Design review of a minibinder against a hydrogenase maturation protease

The target was a hydrogenase maturation protease from the TACK group.

Target sequence: MKYLIACLGSPLMGDDSIGLAVAHELAKRGYEVVACGSDLSPVLTRMEDIDLLIVVDAIDLGAKPGSVFVLKLEEVNEVPARTSHTIGVISMLKIMMKVFQKPMDTYLVGVQPERVKHSTELTPKVRLAINEVVVKVEELIKEFQENKS

Starting binder sequence: MRRRSERSERFERRIDAVDRKLREAMRGFGSRREAREFAQAVFRRFGREIRRRDLDPDEVLDLLFEIMEEERRRFQ

Here is the predicted structure of the unmutated complex.
Amino acid sequence: MKYLIACLGSPLMGDDSIGLAVAHELAKRGYEVVACGSDLSPVLTRMEDIDLLIVVDAIDLGAKPGSVFVLKLEEVNEVPARTSHTIGVISMLKIMMKVFQKPMDTYLVGVQPERVKHSTELTPKVRLAINEVVVKVEELIKEFQENKS
Amino acid sequence: MRRRSERSERFERRIDAVDRKLREAMRGFGSRREAREFAQAVFRRFGREIRRRDLDPDEVLDLLFEIMEEERRRFQ
């Protein structure tokens, strides 16, 4: 029973890079993580071998900046999203699961961005969310492993 | 658990339509590896475009159909 953490982000685009910052922290802690840039195509090479996929990204749901969301993909039936980015990520994940017909638990762990503009830095509220995201990811993995024991 | 809405049902039907279309396109390749490379190219472009453009929900999946068709021609 294997997991993968896939972190999305556009480097140099402010809060849109939160997934990359999380990927750095998770890699330091020894987790199986891949930094995917702007798309999930690297996940396609791993799908047959994993049972849990955790996707980390900036997700705009109209909440307060820095809010952290944990969405189980199969329970998302409509998207109250504010951007094509968020709608697109959820749509892409759903289509990938259907097309490749792989039964796999999939979660999207998102952070509400404050500013997505050309910048090398996360806004303070989004930067502070990094630790909460890491904790949520660790909890999902622990839950998954405990359900298999 | 919330009651399913007409919007939710429409979203799922559109996902199913894209799934069918993508699988149909993938069947046109001679090997599983070629079909996978095609799908990867489609998802890579889609992932890049949804972060660059500001589209409404209905236009997001139309973009995916457009990308699929363009990539199919490229792989011919």

Every structure and binding outcome here was predicted by computation, and none was measured in an experiment.

With the starting design as the reference, the first candidate carried I15→K + R44→T + R51→Q. In the binder's first helix, I15 lay against target S91, K94, I95 and K98. In the second, R44 touched target D39, while R51 formed salt bridges with target D16 and D57 and hydrogen bonds with S10 and H85. The predicted verdict was a large loss. The complex could not be modelled reliably. A lysine among target lysines and the removal of R51's charge were both plausible causes.

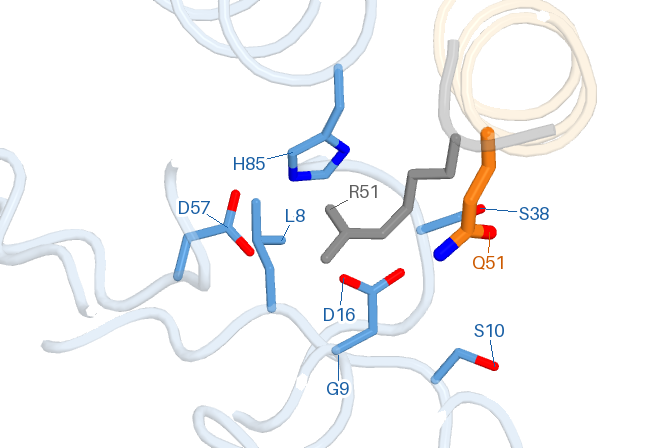
R51→Q, with the old side chain in gray, the new one in orange and target residues, including S10, D16, D57 and H85, in blue. Here and below, any dashes link polar atoms that lie close in one sampled model; the text counts only contacts that most of the models share.

The next candidate made the single substitution F46→L in the second helix, where the ring rested on target G88 and M92. Its predicted binding was much weaker than the reference's. Leucine kept M92 but lost G88. A glycine leaves room on a helix surface, and in this background the larger ring probably filled it better.

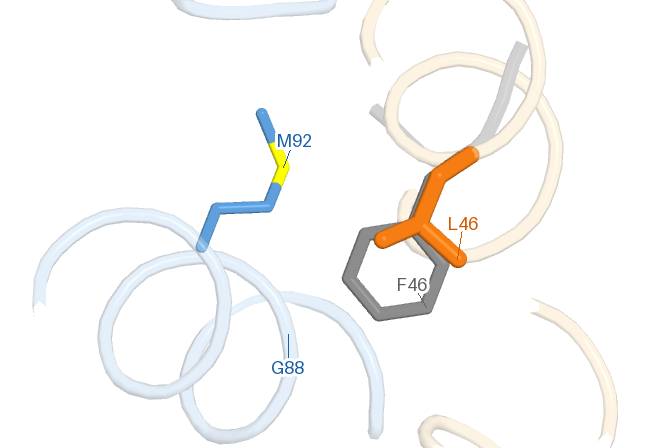
F46→L beside target G88 and M92.

R48→S + R51→Y changed two arginines of the second helix, one grazing target S38 and the other paired with target D16 and D57. The modelled bond with the target was far weaker than in the reference. Binder S48 remained peripheral. Y51 hydrogen-bonded to target D16 and the S10 backbone, but these bonds seemed a poor exchange for salt bridges.

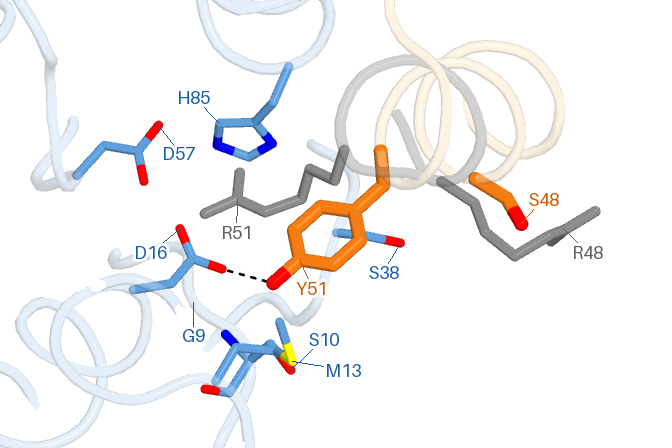
R48→S + R51→Y near target S10, D16, S38, D57 and H85.

F43→I + L55→N + L61→F spanned the second helix, the following loop and the third helix. F43 sat among target L44, M92, I95 and M96, L55 held target S84 by contact and a backbone hydrogen bond, and L61 skimmed target S91 and I95. Predicted affinity fell below the reference's. Binder I43 lost target I95 and N55 nearly let go of S84, while F61 settled against S91. The added contact apparently did not cover the losses.

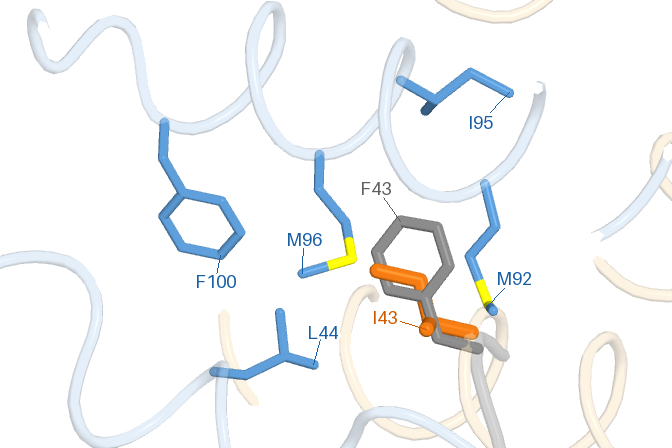
F43→I among target L44, M92, I95, M96 and F100.

In S8→A + I50→V, the first-helix serine had hydrogen-bonded to the target N77 backbone, and the second-helix isoleucine had touched target H85, G88 and V89. The computed verdict was neutral. Alanine gave up the hydrogen bond, and valine lost V89 but kept its backbone bonds to target S84 and H85. Neither lost contact looked essential.

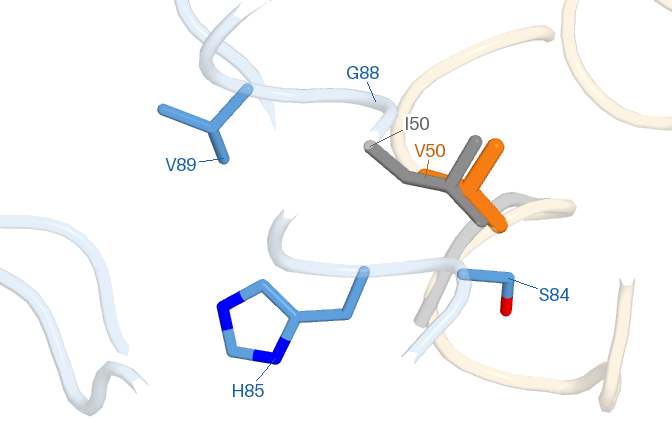
I50→V beside target S84, H85, G88 and V89.

R36→L replaced a second-helix arginine that formed a salt bridge with target E48 and a hydrogen bond to the target L44 backbone. This candidate was predicted to bind more strongly and became the reference. Leucine gave up both polar links and lay against target F100. A compact nonpolar group beside that ring was probably worth more than a salt bridge that had to compete with water.

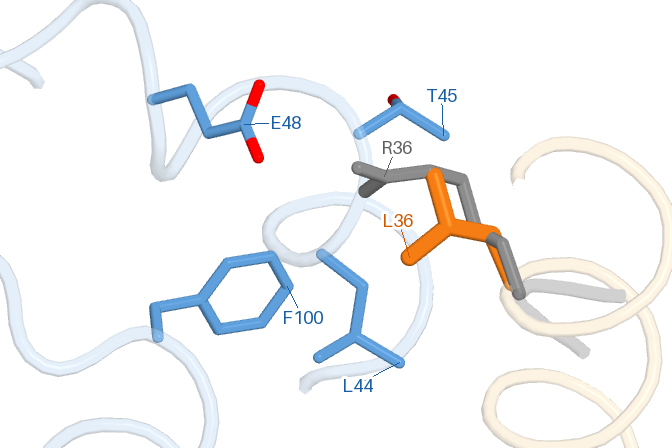
R36→L near target L44, T45, E48 and F100.

R4→E + S5→R + L64→S altered the binder's opening loop and third helix. R4 brushed target N77, S5 hydrogen-bonded to target E78, and L64 only just reached target I95. The predicted association was far weaker than in the reference. Binder E4 sat close to the like-charged target E78, and R5 and S64 made no lasting contact. Repulsion may have contributed, as may a polar serine unsettling the helix bundle.

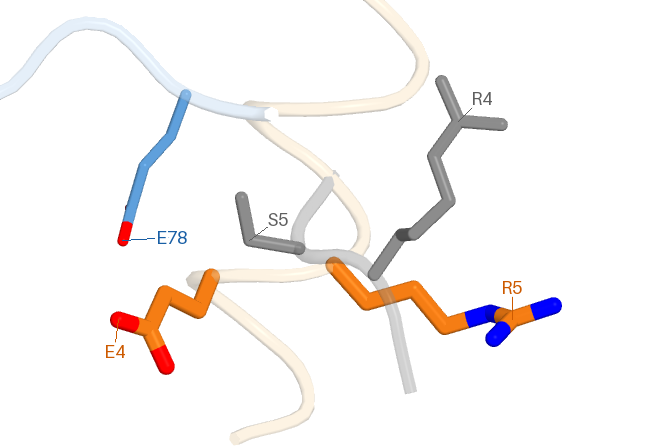
R4→E + S5→R near target E78, with the old binder laid onto the new pose.

The candidate E12→Q + I15→Y + L64→Y involved E12, which formed a salt bridge with target K94, along with I15 beside target I95 and the marginal L64. Predicted affinity dropped sharply from the reference. No dependable binding arrangement emerged, so contacts offered no explanation. Both replacements of I15 had now accompanied this result, though neither was tested alone.

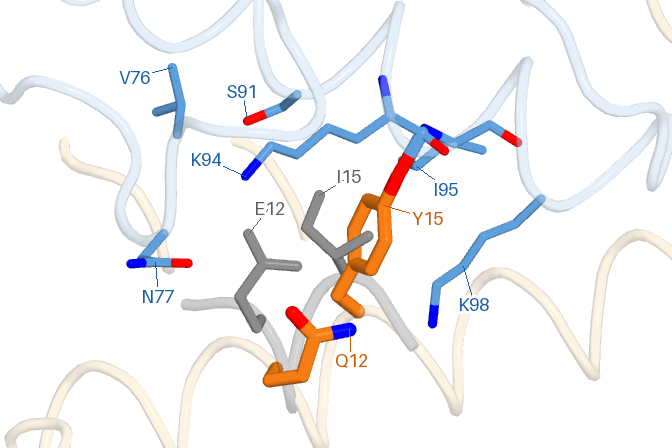
E12→Q + I15→Y near target S91, K94, I95 and K98.

V18→A + I50→L changed a first-helix valine touching target I95 and the isoleucine lying on target S84, H85 and G88. The predicted verdict was a gain, and both substitutions entered the reference. Binder A18 still touched I95, while L50 kept only S84. The contacts did not explain the improvement. Alanine and leucine favor helices more than the residues they replaced, which may have helped.

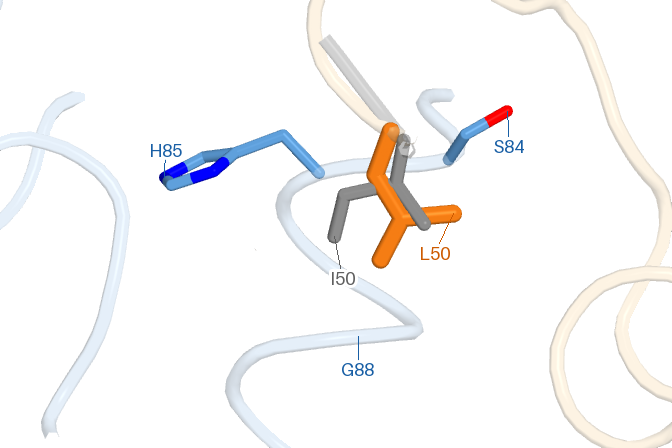
I50→L beside target S84, H85 and G88.

Next came R4→E + D19→T + F46→L. R4 now formed a salt bridge with target E78, first-helix D19 touched target K98 and hydrogen-bonded to the V99 backbone, and F46 covered target G88 and M92. Computed binding was on par with the reference, which stayed in place. Binder E4 lost the salt bridge, T19 kept only K98, and L46 had no stable contact. Given the earlier large loss with F46→L, either the changed background or a companion substitution presumably compensated; the contacts did not show which.

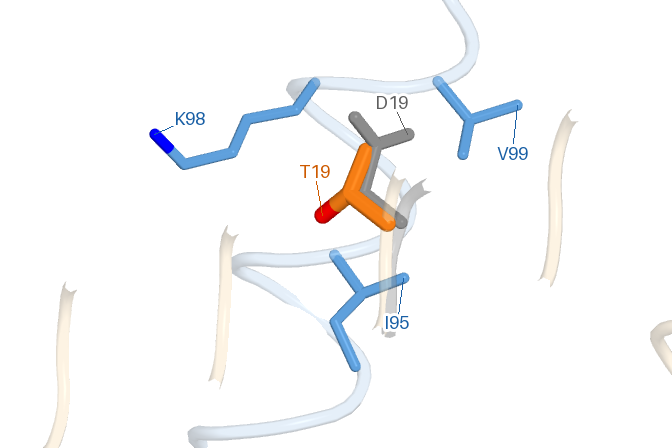
D19→T near target I95, K98 and V99.

M26→D altered a first-helix methionine that only lightly touched target V99. The modelled bond with the target was much weaker than in the reference. Aspartate made no lasting contact, and binder L36 and D19 lost their links to target F100 and V99, respectively. A charge at this nonpolar edge probably disturbed its neighbors, so a faint contact had not meant a free position.

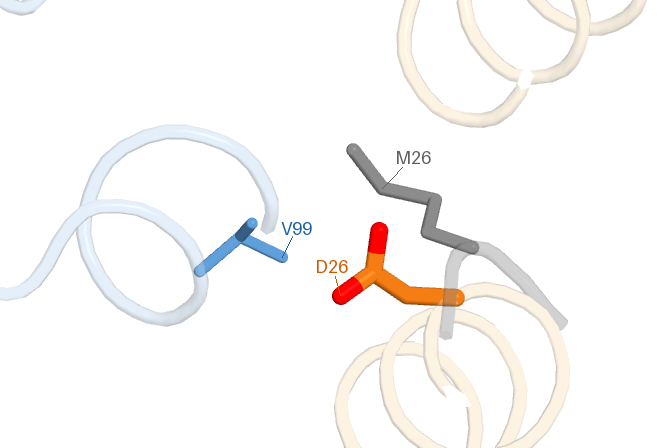
M26→D near target V99.

In R7→Y + F43→M + L64→F, first-helix R7 had skimmed target E78, F43 had lain on target S41, L44, M92 and M96, and L64 had grazed target I95. Affinity was predicted to diminish against the reference. Binder Y7 stayed peripheral, M43 added target L40, and F64 engaged M92 and I95, while binder D19 lost its hydrogen bond. Broader contact did not help, perhaps because flexible methionine fitted less firmly than the ring.

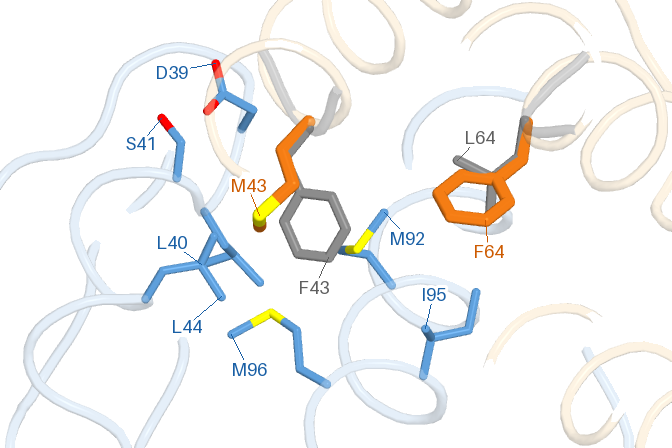
F43→M + L64→F among target L40, S41, L44, M92, I95 and M96.

Q40→A shortened a second-helix glutamine that touched target S41 and L44 and hydrogen-bonded to the S41 backbone. The predicted verdict was neutral, and the reference was unchanged. Alanine hardly reached either residue, suggesting that the glutamine's contacts added little.

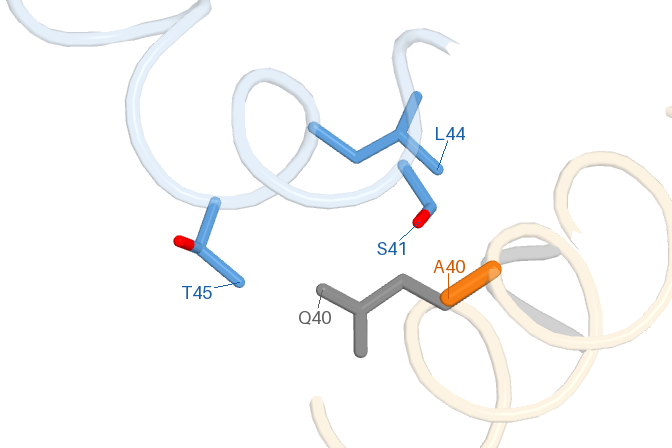
Q40→A beside target S41, L44 and T45.

L36→F + R51→Y enlarged the leucine on target F100 and replaced the arginine that paired with target D16 and lay against S38 and H85. Predicted binding was far weaker than the reference's. Binder F36 added target L44 and T45, and Y51 touched S10, S38 and H85 without a salt bridge. Binder E12, D19 and Q40 also lost polar links, hinting at a shifted fit.

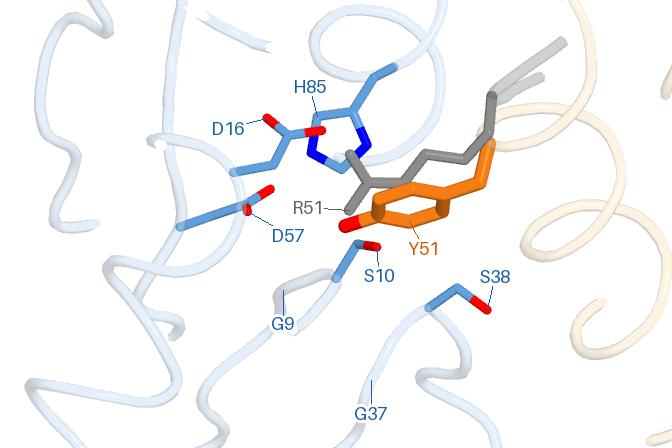
R51→Y near target S10, D16, S38 and H85.

R51→Y was then made alone, again replacing the partner of target D16. The computed bond with the target was weaker than in the reference. Tyrosine lay against S10, D16, S38 and H85, but this acidic site evidently preferred a positive charge. The loss was smaller than in the preceding pair, suggesting that L36→F had added to it.

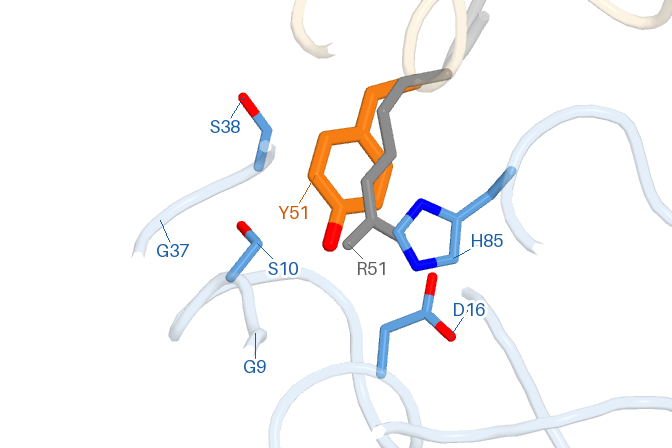
R51→Y as a single substitution, beside target S10, D16, S38 and H85.

D54→R reversed a charge in the loop after the second helix, where aspartate only brushed target S84. Predicted affinity stayed at the reference's level. Arginine was equally marginal, so charge seemed to matter little here.

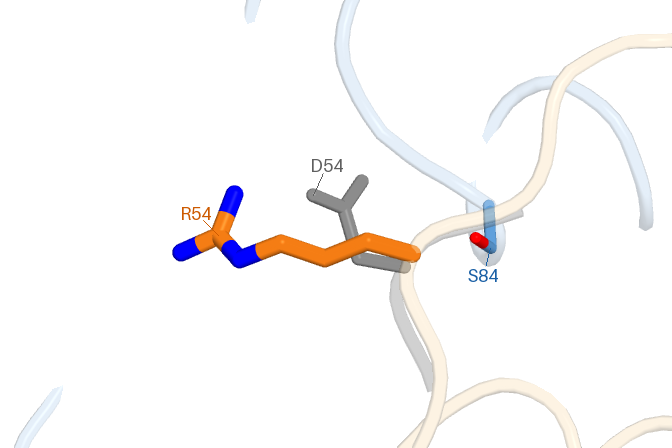
D54→R near target S84.

F43→Y + V60→L enlarged the ring among target L44, M92 and M96 and the third-helix valine on target S84 and I87. The predicted verdict was a large loss. Binder Y43 hydrogen-bonded to the target M92 backbone and L60 reached target G88, but binder R51 came away from H85. A hydroxyl in a nonpolar patch or crowding at position 60 could have been responsible.

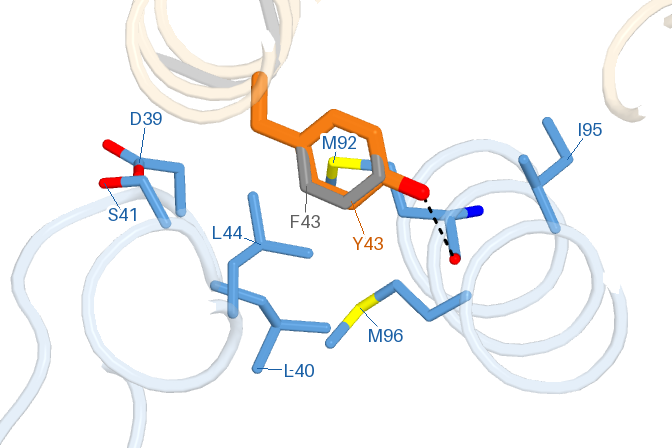
F43→Y among target S41, L44, M92, I95 and M96.

D19→T + A39→L + Q40→A combined changes at D19, beside target K98 and V99, at second-helix A39, which scarcely reached target L44, and at Q40, hydrogen-bonded to target S41. Binding was predicted to be stronger, and this candidate became the reference. Binder T19 rested on target K98 and V99, L39 met L44, and A40 made little contact, while binder R23 gained a hydrogen bond to target Q101. The other two substitutions had appeared in neutral candidates, making the nonpolar contact of L39 a likely contributor, but it was never isolated.

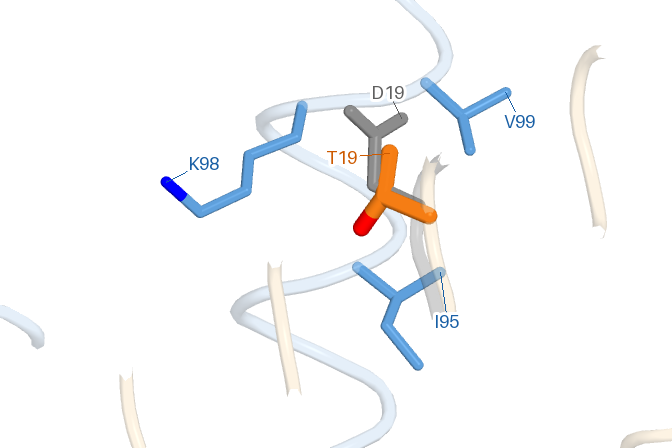
D19→T beside target I95, K98 and V99.

A40→F + L61→N changed two residues with only slight contacts, A40 to target S41 and L44, and L61 to target S91. The modelled bond with the target was far weaker than in the reference. Binder F40 pressed against S41 and L44 and N61 made no stable contact, while binder T19 and L22 lost target V99 and I95, respectively. The ring may have shifted the binder, or asparagine may have weakened its third helix.

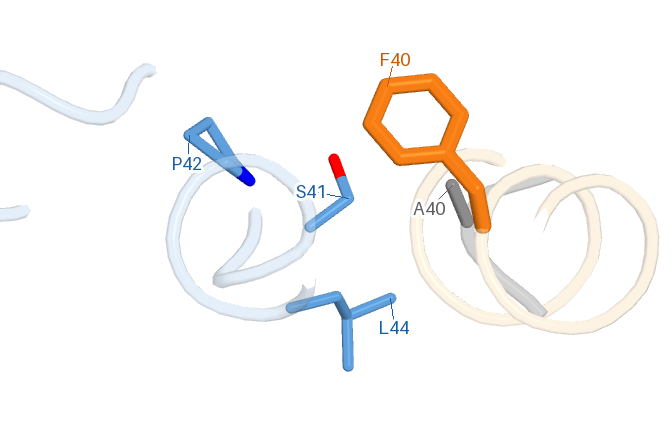
A40→F beside target S41, P42 and L44.

The best design overall carried V18→A + D19→T + R36→L + A39→L + Q40→A + I50→L. It was predicted to bind far better than the starting design, with a confidently modelled interface.

Final binder sequence: MRRRSERSERFERRIDAATRKLREAMRGFGSRREALEFLAAVFRRFGRELRRRDLDPDEVLDLLFEIMEEERRRFQ

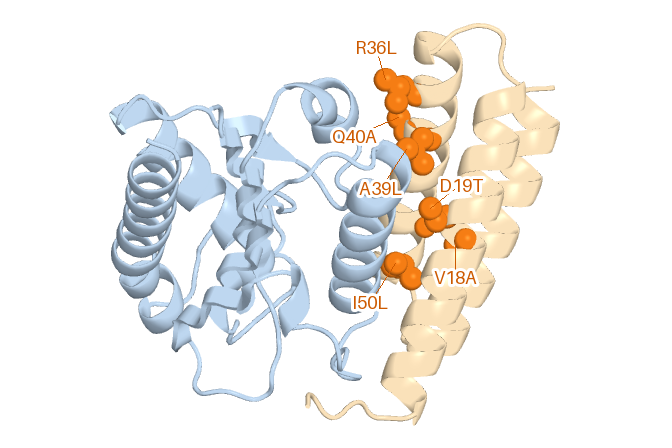
The whole final complex, with the target in pale blue, the binder in pale orange and the side chains that differ from the start as orange spheres.

The predictions favored nonpolar cover for target L44, M92, I95, M96, V99 and F100. On the binder, that meant leucine at 36 and probably 39, methionine rather than aspartate at 26, and probably isoleucine at 15 and phenylalanine at 43, although replacements at those two were only tested in combination. Phenylalanine was the safer choice at 46, over target G88 and M92, with its importance depending on context. The clearest polar preference was binder R51 against target D16. The final model also paired binder E12, D16 and R32 with target K94, K98 and E48, respectively, though these pairs were not tested singly.

Binder positions 8 and 54 tolerated the changes tried, alanine sufficed at 40, and A18 with L50 was favored as a pair. The predictions argued against removing the charge at 51, placing a charge at 26, and probably against polar residues at 61 and 64 or extra bulk at 36, 40 and 60. Added contacts alone were a poor guide, since several candidates gained them and were still predicted to bind more weakly.